# Reading an antibody interface on a LuxR-type DNA-binding domain

## The target and its site

The target is a LuxR-type DNA-binding HTH (helix-turn-helix) domain-containing protein from a viral metagenome. Such domains typically bind DNA to regulate transcription.

Target sequence: MSKIRIGTDNLDKRLVNPMTESELELVKLLCLPHKLICEKLGISYGALKTRVKRVMDKYGVENQRALIVKVLVMDWLHITDFEYREFADE

The binder is an antibody Fv, a VH paired with a VL. Its site centers on a target helix spanning Tyr45 to Met56, with His34, Gln64 and Arg65 nearby on other helices and Cys31 to Pro33 in a loop. The surface mixes positive charge (Lys49, Lys53, Arg54, Arg65) with greasy patches (Val52, Met56).

Starting design: VH: EVQLLQSGAELVRPGALVKLSCKASGFDFNDGLTHWVKQRPEQGLEWFGWIFADFSDKIYDPKFQGKASITADTSSNTAYLQLSSLTSEDTAVYYCAGEDEEDDGTPYWGQGTSVTVSS VL: DVLMTQTPLSLPVSLGDQASISCRSSQSDYFNKEDDEIEWYLQKPGQSPKLLIYKNSNRASGVPDRFSGSGSGTDFTLKISRVEAEDLGVYYCFQDDLTTDTFGGGTKLEIK

Computed backbone of the complex, before any changes:
């Protein structure tokens, strides 16, 4: 005797996101110019370097490009959570 | 006046340990990076690492990791470079350079400390 | 690690010549060109390095206008429009990265 199942039978997983709110706030901004990141976070450039280093070390990546890819692959951030600068067309 | 004053010359034996100092005056180095730079006789400048004193965060160039320890004392506005297991390859002038974030991050250089390792 | 390739290693000139020194980094922080910042230094014998150019093209205080910097991304140039005797020495480029920093190998500016 067969049983019909609907698509929601086997799915409702949440990925555990290990990132803090402070780490998420930083990573969402990494595509912006460094000066603008500093302005938005109210921090010095030296503090920005320190925070980026800590996050890269914690999550085992060598550069900020790899950091962004990893947080997306792991579903810790969504692509729509990022801020970016775009120049308007005339 | 903005100034970085480094400790005096060192003449040491192989295998010894030396600790160099770099004291800032005229600006608060705690709100910026302090860099260490090595220059062997008649050679180029080699960046060693930096420290951000307020958080005690630091990075080393991988080839100096294990050789060097960079620290800071925020209360005395002083950064330190400790070198261990000295060899003739460590004979060099060591510079510190500090960034003053209030002055657009423009670096200021110390006068350098000569370290001579001789057997 | 970022490698800074500086050319030429030696640059013999006559006084009054134009001089041009090049630096190339092995990679760029591609997100934003304005974040790719380079400094140029001059070091004379027995002296600490002295800043000439910061943020690619800004002259440091007291630096004559015959010095100019240009470039972005991975390719940077320092030009001296008319070399004077006080300009002789070793020039270094330096790139600041969010993780590690790097000096170029140096260019010795000397009289023919």
């Amino acid at each position: 005797m067969s049983k019909i199942r609907i698509g929601t039978d086997n799915l409702d997983k949440r990925l555990v996101n290990p990132m803090t709110e402070s780490e998420l706030e930083l990573v969402k901004l990494l595509c912006l110019p460094h000066k603008l990141i500093c302005e938005k976070l109210g921090i010095s450039y030296g503090a920005l370097k320190t925070r980026v280093k800590r996050v890269m070390d914690k999550y085992g990546v060598e550069n900020q490009r790899a950091l962004i890819v990893k947080v997306l692959v792991m579903d810790w951030l969504h692509i729509t959570d990022f801020e970016y600068r775009e120049f308007a067309d005339e | 006046e903005v100034q970085l004053l480094q400790s005096g010359a060192e003449l040491v034996r192989p295998g010894a340990l030396v600790k160099l100092s770099c004291k800032a005056s005229g600006f608060d180095f705690n709100d910026g990076l302090t860099h260490w730079v090595k220059q062997r006789p008649e050679q180029g400048l080699e960046w060693f690492g930096w420290i951000f004193a307020d958080f005690s965060d630091k990075i080393y160039d991988p080839k100096f990791q294990g050789k060097a320890s960079i620290t800071a004392d925020t209360s005395s506005n002083t950064a330190y470079l400790q070198l261990s297991s000295l060899t003739s390859e460590d004979t060099a002038v060591y510079y510190c350079a500090g960034e003053d974030e209030e002055d657009d991050g423009t670096p200021y250089w110390g006068q350098g400390t000569s370290v001579t390792v001789s057997s | 690690d970022v490698l800074m390739t500086q050319t030429p290693l030696s640059l013999p000139v006559s006084l009054g010549d134009q001089a041009s020194i090049s630096c190339r980094s092995s990679q760029s922080d591609y997100f934003n060109k304005e974040d790719d910042e380079i400094e140029w230094y001059l070091q004379k014998p027995g002296q600490s390095p002295k800043l000439l150019i910061y943020k690619n093209s800004n002259r440091a205080s007291g630096v004559p206008d015959r010095f100019s910097g240009s470039g972005s991304g991975t390719d940077f140039t320092l030009k001296i429009s008319r070399v004077e005797a006080e300009d002789l020495g070793v020039y270094y480029c330096f790139q600041d990265d969010l993780t590690t920093d790097t000096f170029g190998g140096g260019t010795k500016l000397e009289i023919k």

Residues are numbered sequentially along each chain. All structures and binding outcomes here are computed by a model, not measured. Each step applies its substitutions to the running best, which changes only when a variant is predicted to bind better.

## CDR-L1, CDR-L3 and the heavy-chain platform

Problem. The running best is the starting design. VL Tyr30, in CDR-L1, has no steady target contact; VL Asp96, in CDR-L3, meets target Tyr45 and Lys49. What happens with VL Tyr30→Phe/Asp96→Asn?

Solution. The variant is a poorer predicted binder, so the starting design stays. Asp96 hydrogen-bonds to Tyr45 and forms a salt bridge with Lys49. Asn has no charge to maintain that salt bridge, a likely part of the loss. The model gives no reliable placement for the variant, so its new contacts are unknown.

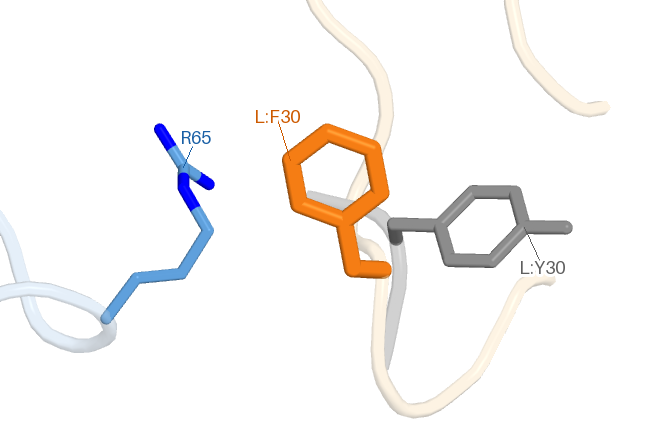
Close-up of VL Tyr30→Phe near target Arg65, with the old side chain in gray, the new one in orange and the target in blue. Each close-up shows one of several predicted models, with close polar atoms joined by dashes; some don't hold up in repeat predictions, and the text doesn't count them.

Problem. Now take VH Leu33→Ile (CDR-H1), VH Phe52→Asn (CDR-H2) and VL Asp29→Asn (CDR-L1) together. How does the trio fare?

Solution. It is again a poorer predicted binder, and the starting design is retained. Before the change, Leu33 lies against target Gly46 and Lys49, Phe52 covers Gly46 and Ala47, and Asp29 hydrogen-bonds to Gln64. Small, polar Asn probably covers the Gly46–Ala47 surface less well than Phe. The placement is unreliable here too, and the three effects cannot be separated.

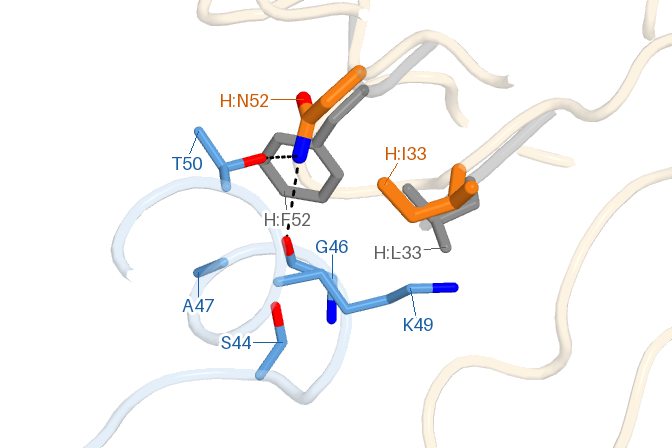
Close-up of VH Leu33→Ile and Phe52→Asn, with target Ser44, Gly46, Ala47, Lys49 and Thr50.

## CDR-H3 and the Arg54 edge

Problem. VH Glu99, in CDR-H3, has no steady target contact. What does reversing its charge with Glu99→Arg do?

Solution. This single substitution is a better predicted binder and becomes the running best. Arg99 has no steady target contact either, and the backbone hydrogen bond from VH Phe55 to target Arg54 disappears. The contacts therefore don't explain the gain.

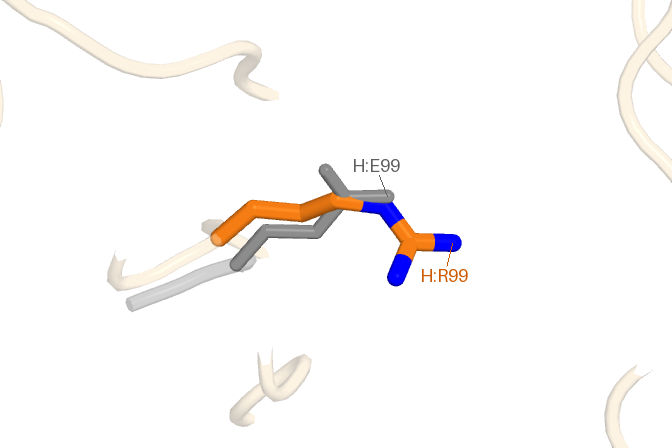
Close-up of VH Glu99→Arg, with no target residue close enough to be drawn.

Problem. VH Asp57 (CDR-H2) sits by target Thr50 and Arg54, and VL Asp35 (CDR-L1) by Pro33 and His34. What follows from VH Asp57→Leu/VL Asp35→Val?

Solution. The pair is a much poorer predicted binder; the Arg99 design stays. Asp57 hydrogen-bonds to Thr50 and pairs with Arg54 in a salt bridge, while the Asp35 side chain hydrogen-bonds to the backbone of His34. Leu and Val can do neither, which plausibly accounts for much of the drop, though the variant has no dependable modelled placement.

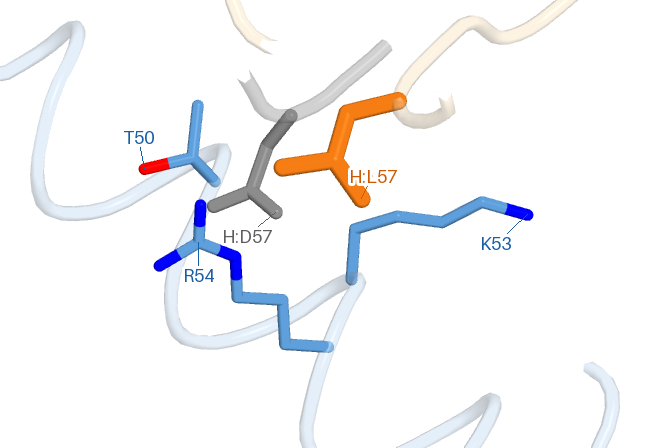
Close-up of VH Asp57→Leu, with target Thr50, Lys53 and Arg54.

Problem. Three quieter positions change at once: VH Asp104→Glu (CDR-H3), VL Lys33→Pro (CDR-L1) and VL Thr99→Val (CDR-L3). Does the prediction move?

Solution. Yes: the triple is a better predicted binder and becomes the running best. Positions 104 and 33 lack steady target contacts before and after, and residue 99 only grazes Lys49 and Met56 either way. Elsewhere, VH Phe55 regains its backbone hydrogen bond to Arg54, while VH Lys58 loses one to Lys53. That exchange doesn't clearly explain the improvement, and no one substitution can claim it.

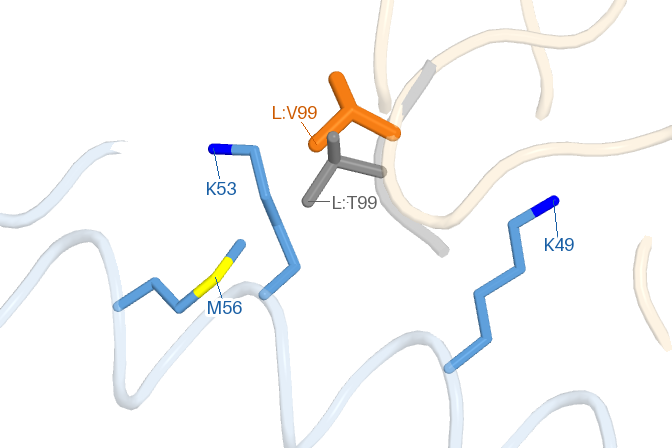
Close-up of VL Thr99→Val, with target Lys49, Lys53 and Met56.

## CDR-L1 and the tip of CDR-H2

Problem. VL Tyr30 now touches target His34 and Tyr45; its neighbor Phe31 covers Leu30, Cys31, Gln64, Arg65 and Ile68. What becomes of VL Tyr30→Met/Phe31→Leu/Asp35→Gln?

Solution. It is a much poorer predicted binder, so the running best is unchanged. Met30 loses all steady contact, including the hydrogen bond to Tyr45. Leu31 keeps only Arg65, and Gln35 touches His34 without the former hydrogen bond to its backbone. Losing two aromatic rings and an acid probably strips this loop of much of its grip, but their shares are unknown.

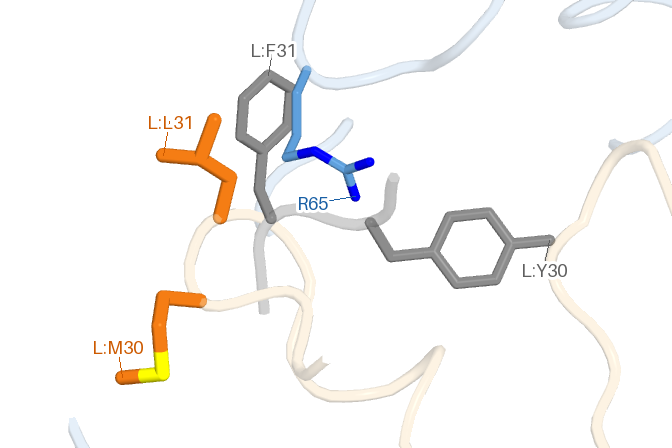
Close-up of VL Tyr30→Met and Phe31→Leu near target Arg65, with the old binder laid onto the new pose.

Problem. At the tip of CDR-H2, VH Phe55 rests on target Ala47, Thr50 and Arg54, while Ser56 touches nothing steadily. What does VH Phe55→Thr/Ser56→Gly do?

Solution. The pair is a better predicted binder and is carried forward. Yet Thr55 merely brushes Thr50 and Arg54, the backbone hydrogen bond to Arg54 goes, and Gly56 adds no contact. Fewer contacts accompany a better prediction, and the listed interactions don't say why.

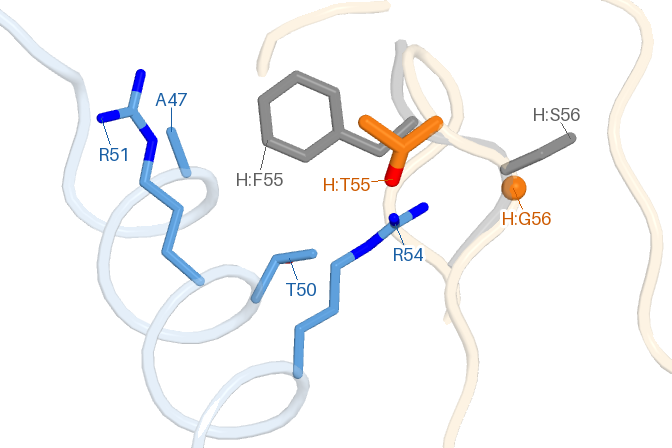
Close-up of VH Phe55→Thr and Ser56→Gly, with target Ala47, Thr50, Arg51 and Arg54.

Problem. VH Asp31 (CDR-H1) hydrogen-bonds to target Ser44 through both side chain and backbone. Consider VH Asp31→Thr/Phe52→Leu/Asp57→Ser.

Solution. This is a much poorer predicted binder, and the running best holds. The binder shifts on the target: Thr31 only skims Thr50 and Arg54, Leu52 leaves Gly46, Ala47 and Thr50 for Arg54, and Ser57 now meets target Asp57. VH Asp54 picks up a salt bridge with Arg54, but this doesn't rescue the prediction. Removing two acids and an aromatic ring likely loosens the original fit.

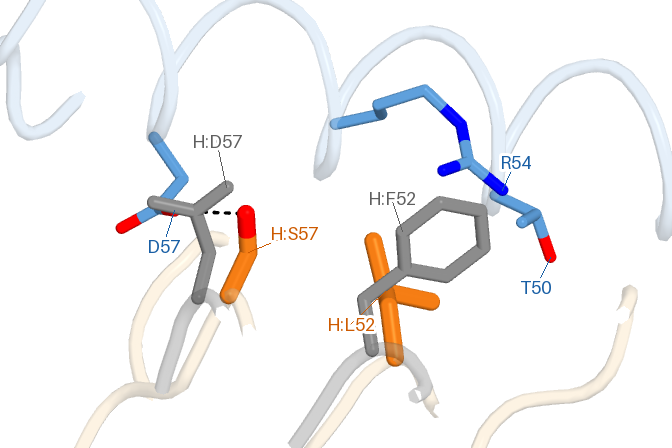
Close-up of VH Phe52→Leu and Asp57→Ser, with target Thr50, Arg54 and Asp57 and the old binder laid onto the new pose.

## The CDR-L3 contact and the Gln64–Arg65 corner

Problem. VL Leu98, in CDR-L3, lies against target Val52, Met56 and Gln64. What if it becomes Asn while VH Leu33 becomes Phe?

Solution. VH Leu33→Phe/VL Leu98→Asn is a much poorer predicted binder and is not carried forward. Phe33 keeps Gly46 and adds Lys49, but Asn98 makes only slight contacts. VH Asp31 also loses its hydrogen bonds to Ser44, and VH Phe52 its contact with Ala47. A polar Asn is probably a weak partner for greasy Val52 and Met56.

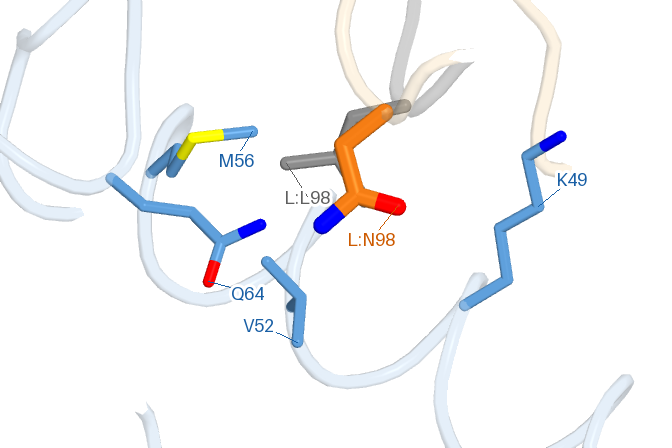
Close-up of VL Leu98→Asn, with target Lys49, Val52, Met56 and Gln64.

Problem. VL Asp29 now forms a salt bridge with target Arg65 and hydrogen-bonds to Gln64. How does VH Gly105→Ala/VL Asp29→Leu compare?

Solution. It is a much poorer predicted binder; the running best stays. Residue 105 has no steady contact in either form. Leu29 barely reaches Gln64, losing the salt bridge and hydrogen bonds, as expected when an uncharged, nonpolar side chain replaces an acid beside Arg65. VL Tyr30 also loses its hydrogen bond to Tyr45.

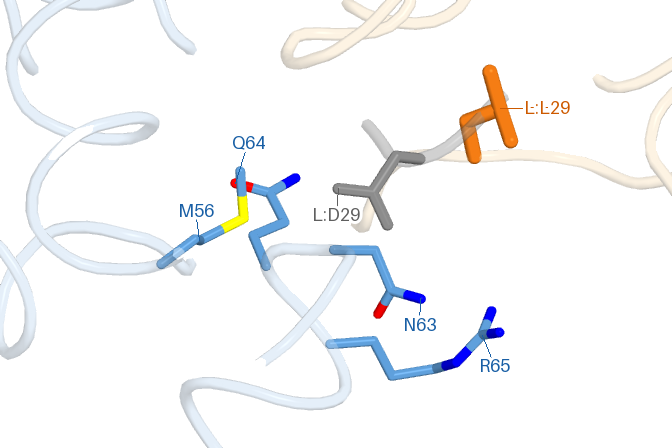
Close-up of VL Asp29→Leu, with target Met56, Asn63, Gln64 and Arg65.

Problem. VH Glu101 (CDR-H3) touches target Ser44, and its side chain hydrogen-bonds to the backbone of Tyr45 and Gly46. Now try VH Glu101→Asn/VL Phe31→Glu.

Solution. The variant is a much poorer predicted binder and is set aside. Asn101 retains a faint touch on Ser44, and Glu31 only grazes Arg65 despite their opposite charges. Replacing Phe31 gives up broad contact with Leu30, Cys31, Gln64, Arg65 and Ile68, a plausible contributor alongside the lost Glu101 bonds.

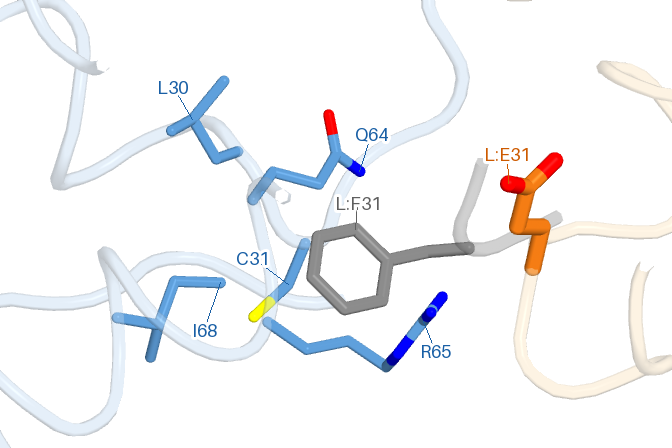
Close-up of VL Phe31→Glu, with target Leu30, Cys31, Gln64, Arg65 and Ile68.

Problem. Suppose VL Asp29 becomes aromatic, with VH Thr55→Asn alongside Asp29→Phe. What is the result?

Solution. It is a poorer predicted binder, though the drop is smaller than in the previous step. Asn55 gains a hydrogen bond to target Thr50, but Phe29 keeps only a backbone hydrogen bond to Gln64. The missing salt bridge with Arg65 probably outweighs the gain. The running best remains in place.

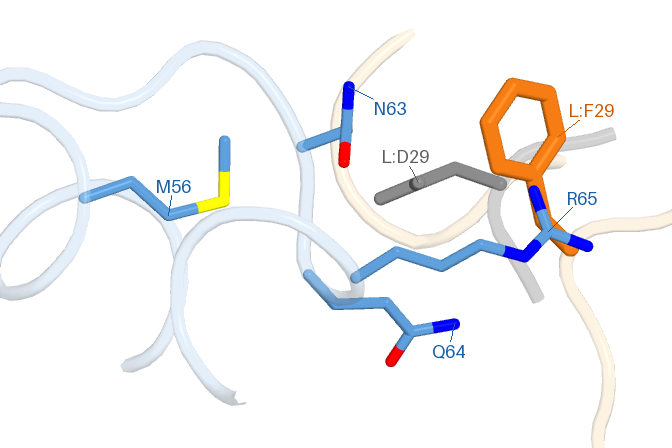
Close-up of VL Asp29→Phe, with target Met56, Asn63, Gln64 and Arg65.

## CDR-L3 against the helix, with CDR-H2 and CDR-L1

Problem. VH Ile59, in CDR-H2, rests on target Lys53. What does VH Ile59→Asn/VL Leu98→Trp do?

Solution. The pair is a better predicted binder and becomes the running best. Asn59 keeps Lys53 and adds a hydrogen bond to it. Trp98 spreads over His34, Leu48, Lys49, Val52, Met56 and Gln64, and hydrogen-bonds to Gln64. The larger aromatic surface probably helps, but the two substitutions are not separated.

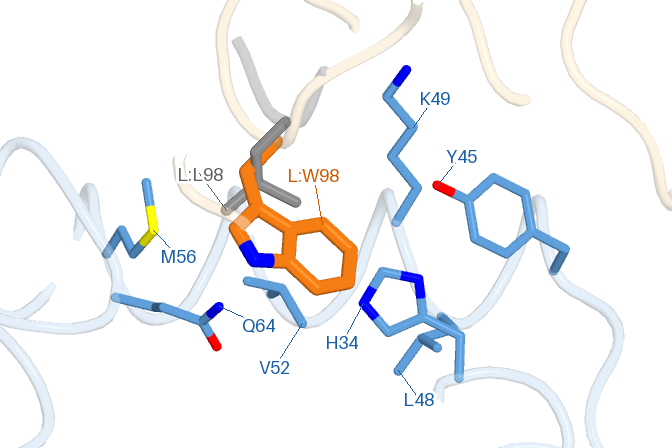
Close-up of VL Leu98→Trp, with target His34, Tyr45, Leu48, Lys49, Val52, Met56 and Gln64.

Problem. Trp98 now returns to Leu, joined by VH Phe52→Glu and VL Asn32→His. What changes?

Solution. The triple is a much poorer predicted binder, so the Trp98 design stays. Glu52 keeps Thr50 but leaves Gly46 and Ala47. His32 keeps a side-chain hydrogen bond to the Cys31 backbone but loses the one to Leu32. Leu98 still covers much of its patch, without the hydrogen bond to Gln64. Charged Glu is probably a poor replacement for Phe over Gly46 and Ala47.

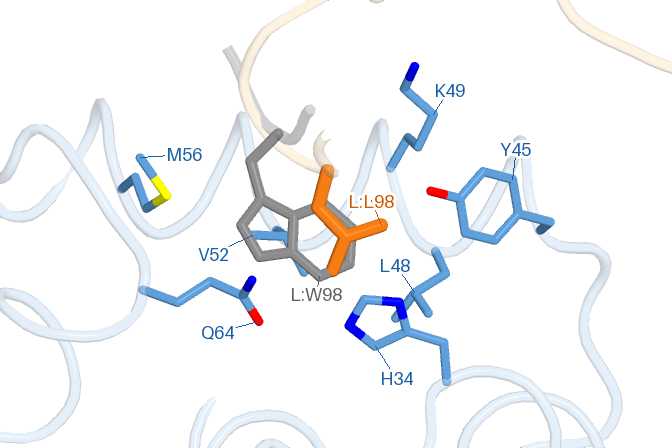
Close-up of VL Trp98→Leu, with target His34, Tyr45, Leu48, Lys49, Val52, Met56 and Gln64.

Problem. Keep Trp98 this time, and combine VH Phe52→Glu with VL Phe31→Leu.

Solution. This too is a much poorer predicted binder, and the running best stands. Glu52 hydrogen-bonds to Thr50 but again abandons Gly46 and Ala47, while Leu31 actually gains contact with Gln64 and Arg65. The lost coverage by Phe52 is the likelier weakness, though the pair was not split.

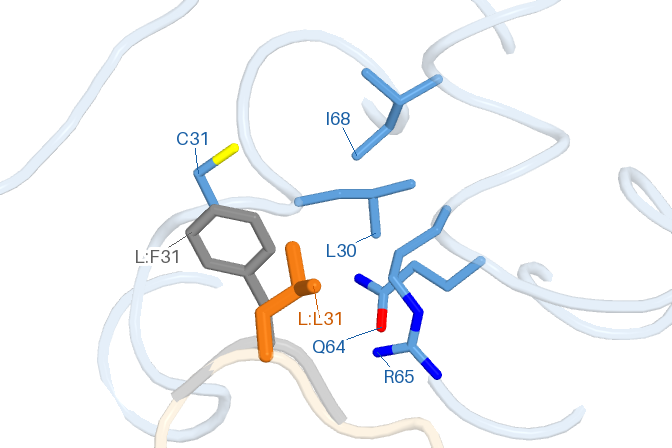
Close-up of VL Phe31→Leu, with target Leu30, Cys31, Gln64, Arg65 and Ile68.

## The complete complex

The overall best is the design carrying VH Asn59 and VL Trp98, along with the earlier accepted substitutions. It is a far better predicted binder than the starting design.

Final design: VH: EVQLLQSGAELVRPGALVKLSCKASGFDFNDGLTHWVKQRPEQGLEWFGWIFADTGDKNYDPKFQGKASITADTSSNTAYLQLSSLTSEDTAVYYCAGRDEEDEGTPYWGQGTSVTVSS VL: DVLMTQTPLSLPVSLGDQASISCRSSQSDYFNPEDDEIEWYLQKPGQSPKLLIYKNSNRASGVPDRFSGSGSGTDFTLKISRVEAEDLGVYYCFQDDWVTDTFGGGTKLEIK

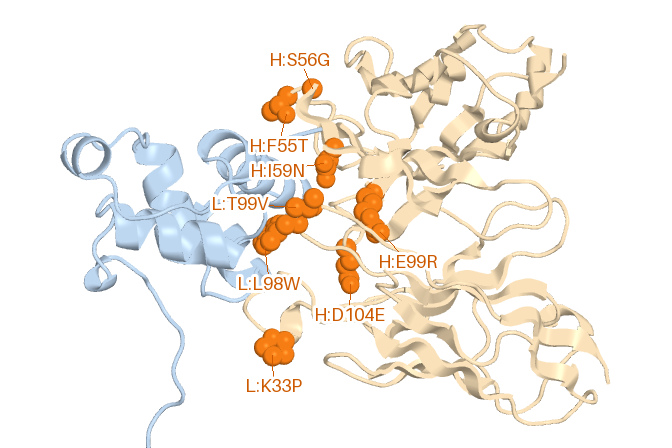
The whole final complex, with the target in pale blue, the binder in pale orange and the side chains that differ from the start as orange spheres.

## What this target wants from a binder

The predictions favor acids facing the target's positive charges: VH Asp57 for Arg54, VL Asp29 for Arg65 and VL Asp96 for Lys49. Every replacement tried at these positions fares worse, though always in company. VH Asp31 and Glu101 serve differently, hydrogen-bonding around Ser44 to Gly46, and VL Asp35 holds the His34 backbone.

They also favor broad side chains over the helix. VH Phe52 suits Gly46 and Ala47; Asn, Leu and Glu all appear in poorer variants. At VL 98, Trp appears in the best design, Leu is workable and Asn looks unsuitable. VL Phe31 also seems worth keeping, as both Leu and Glu accompany large losses.

Avoid removing acids beside Lys or Arg, or putting a small polar or charged side chain where an aromatic one covers the helix. Contact counting has limits, too: VH Glu99→Arg, the only substitution tested alone, improves the prediction without touching the target steadily, and VH Phe55→Thr/Ser56→Gly improves it while shedding contacts.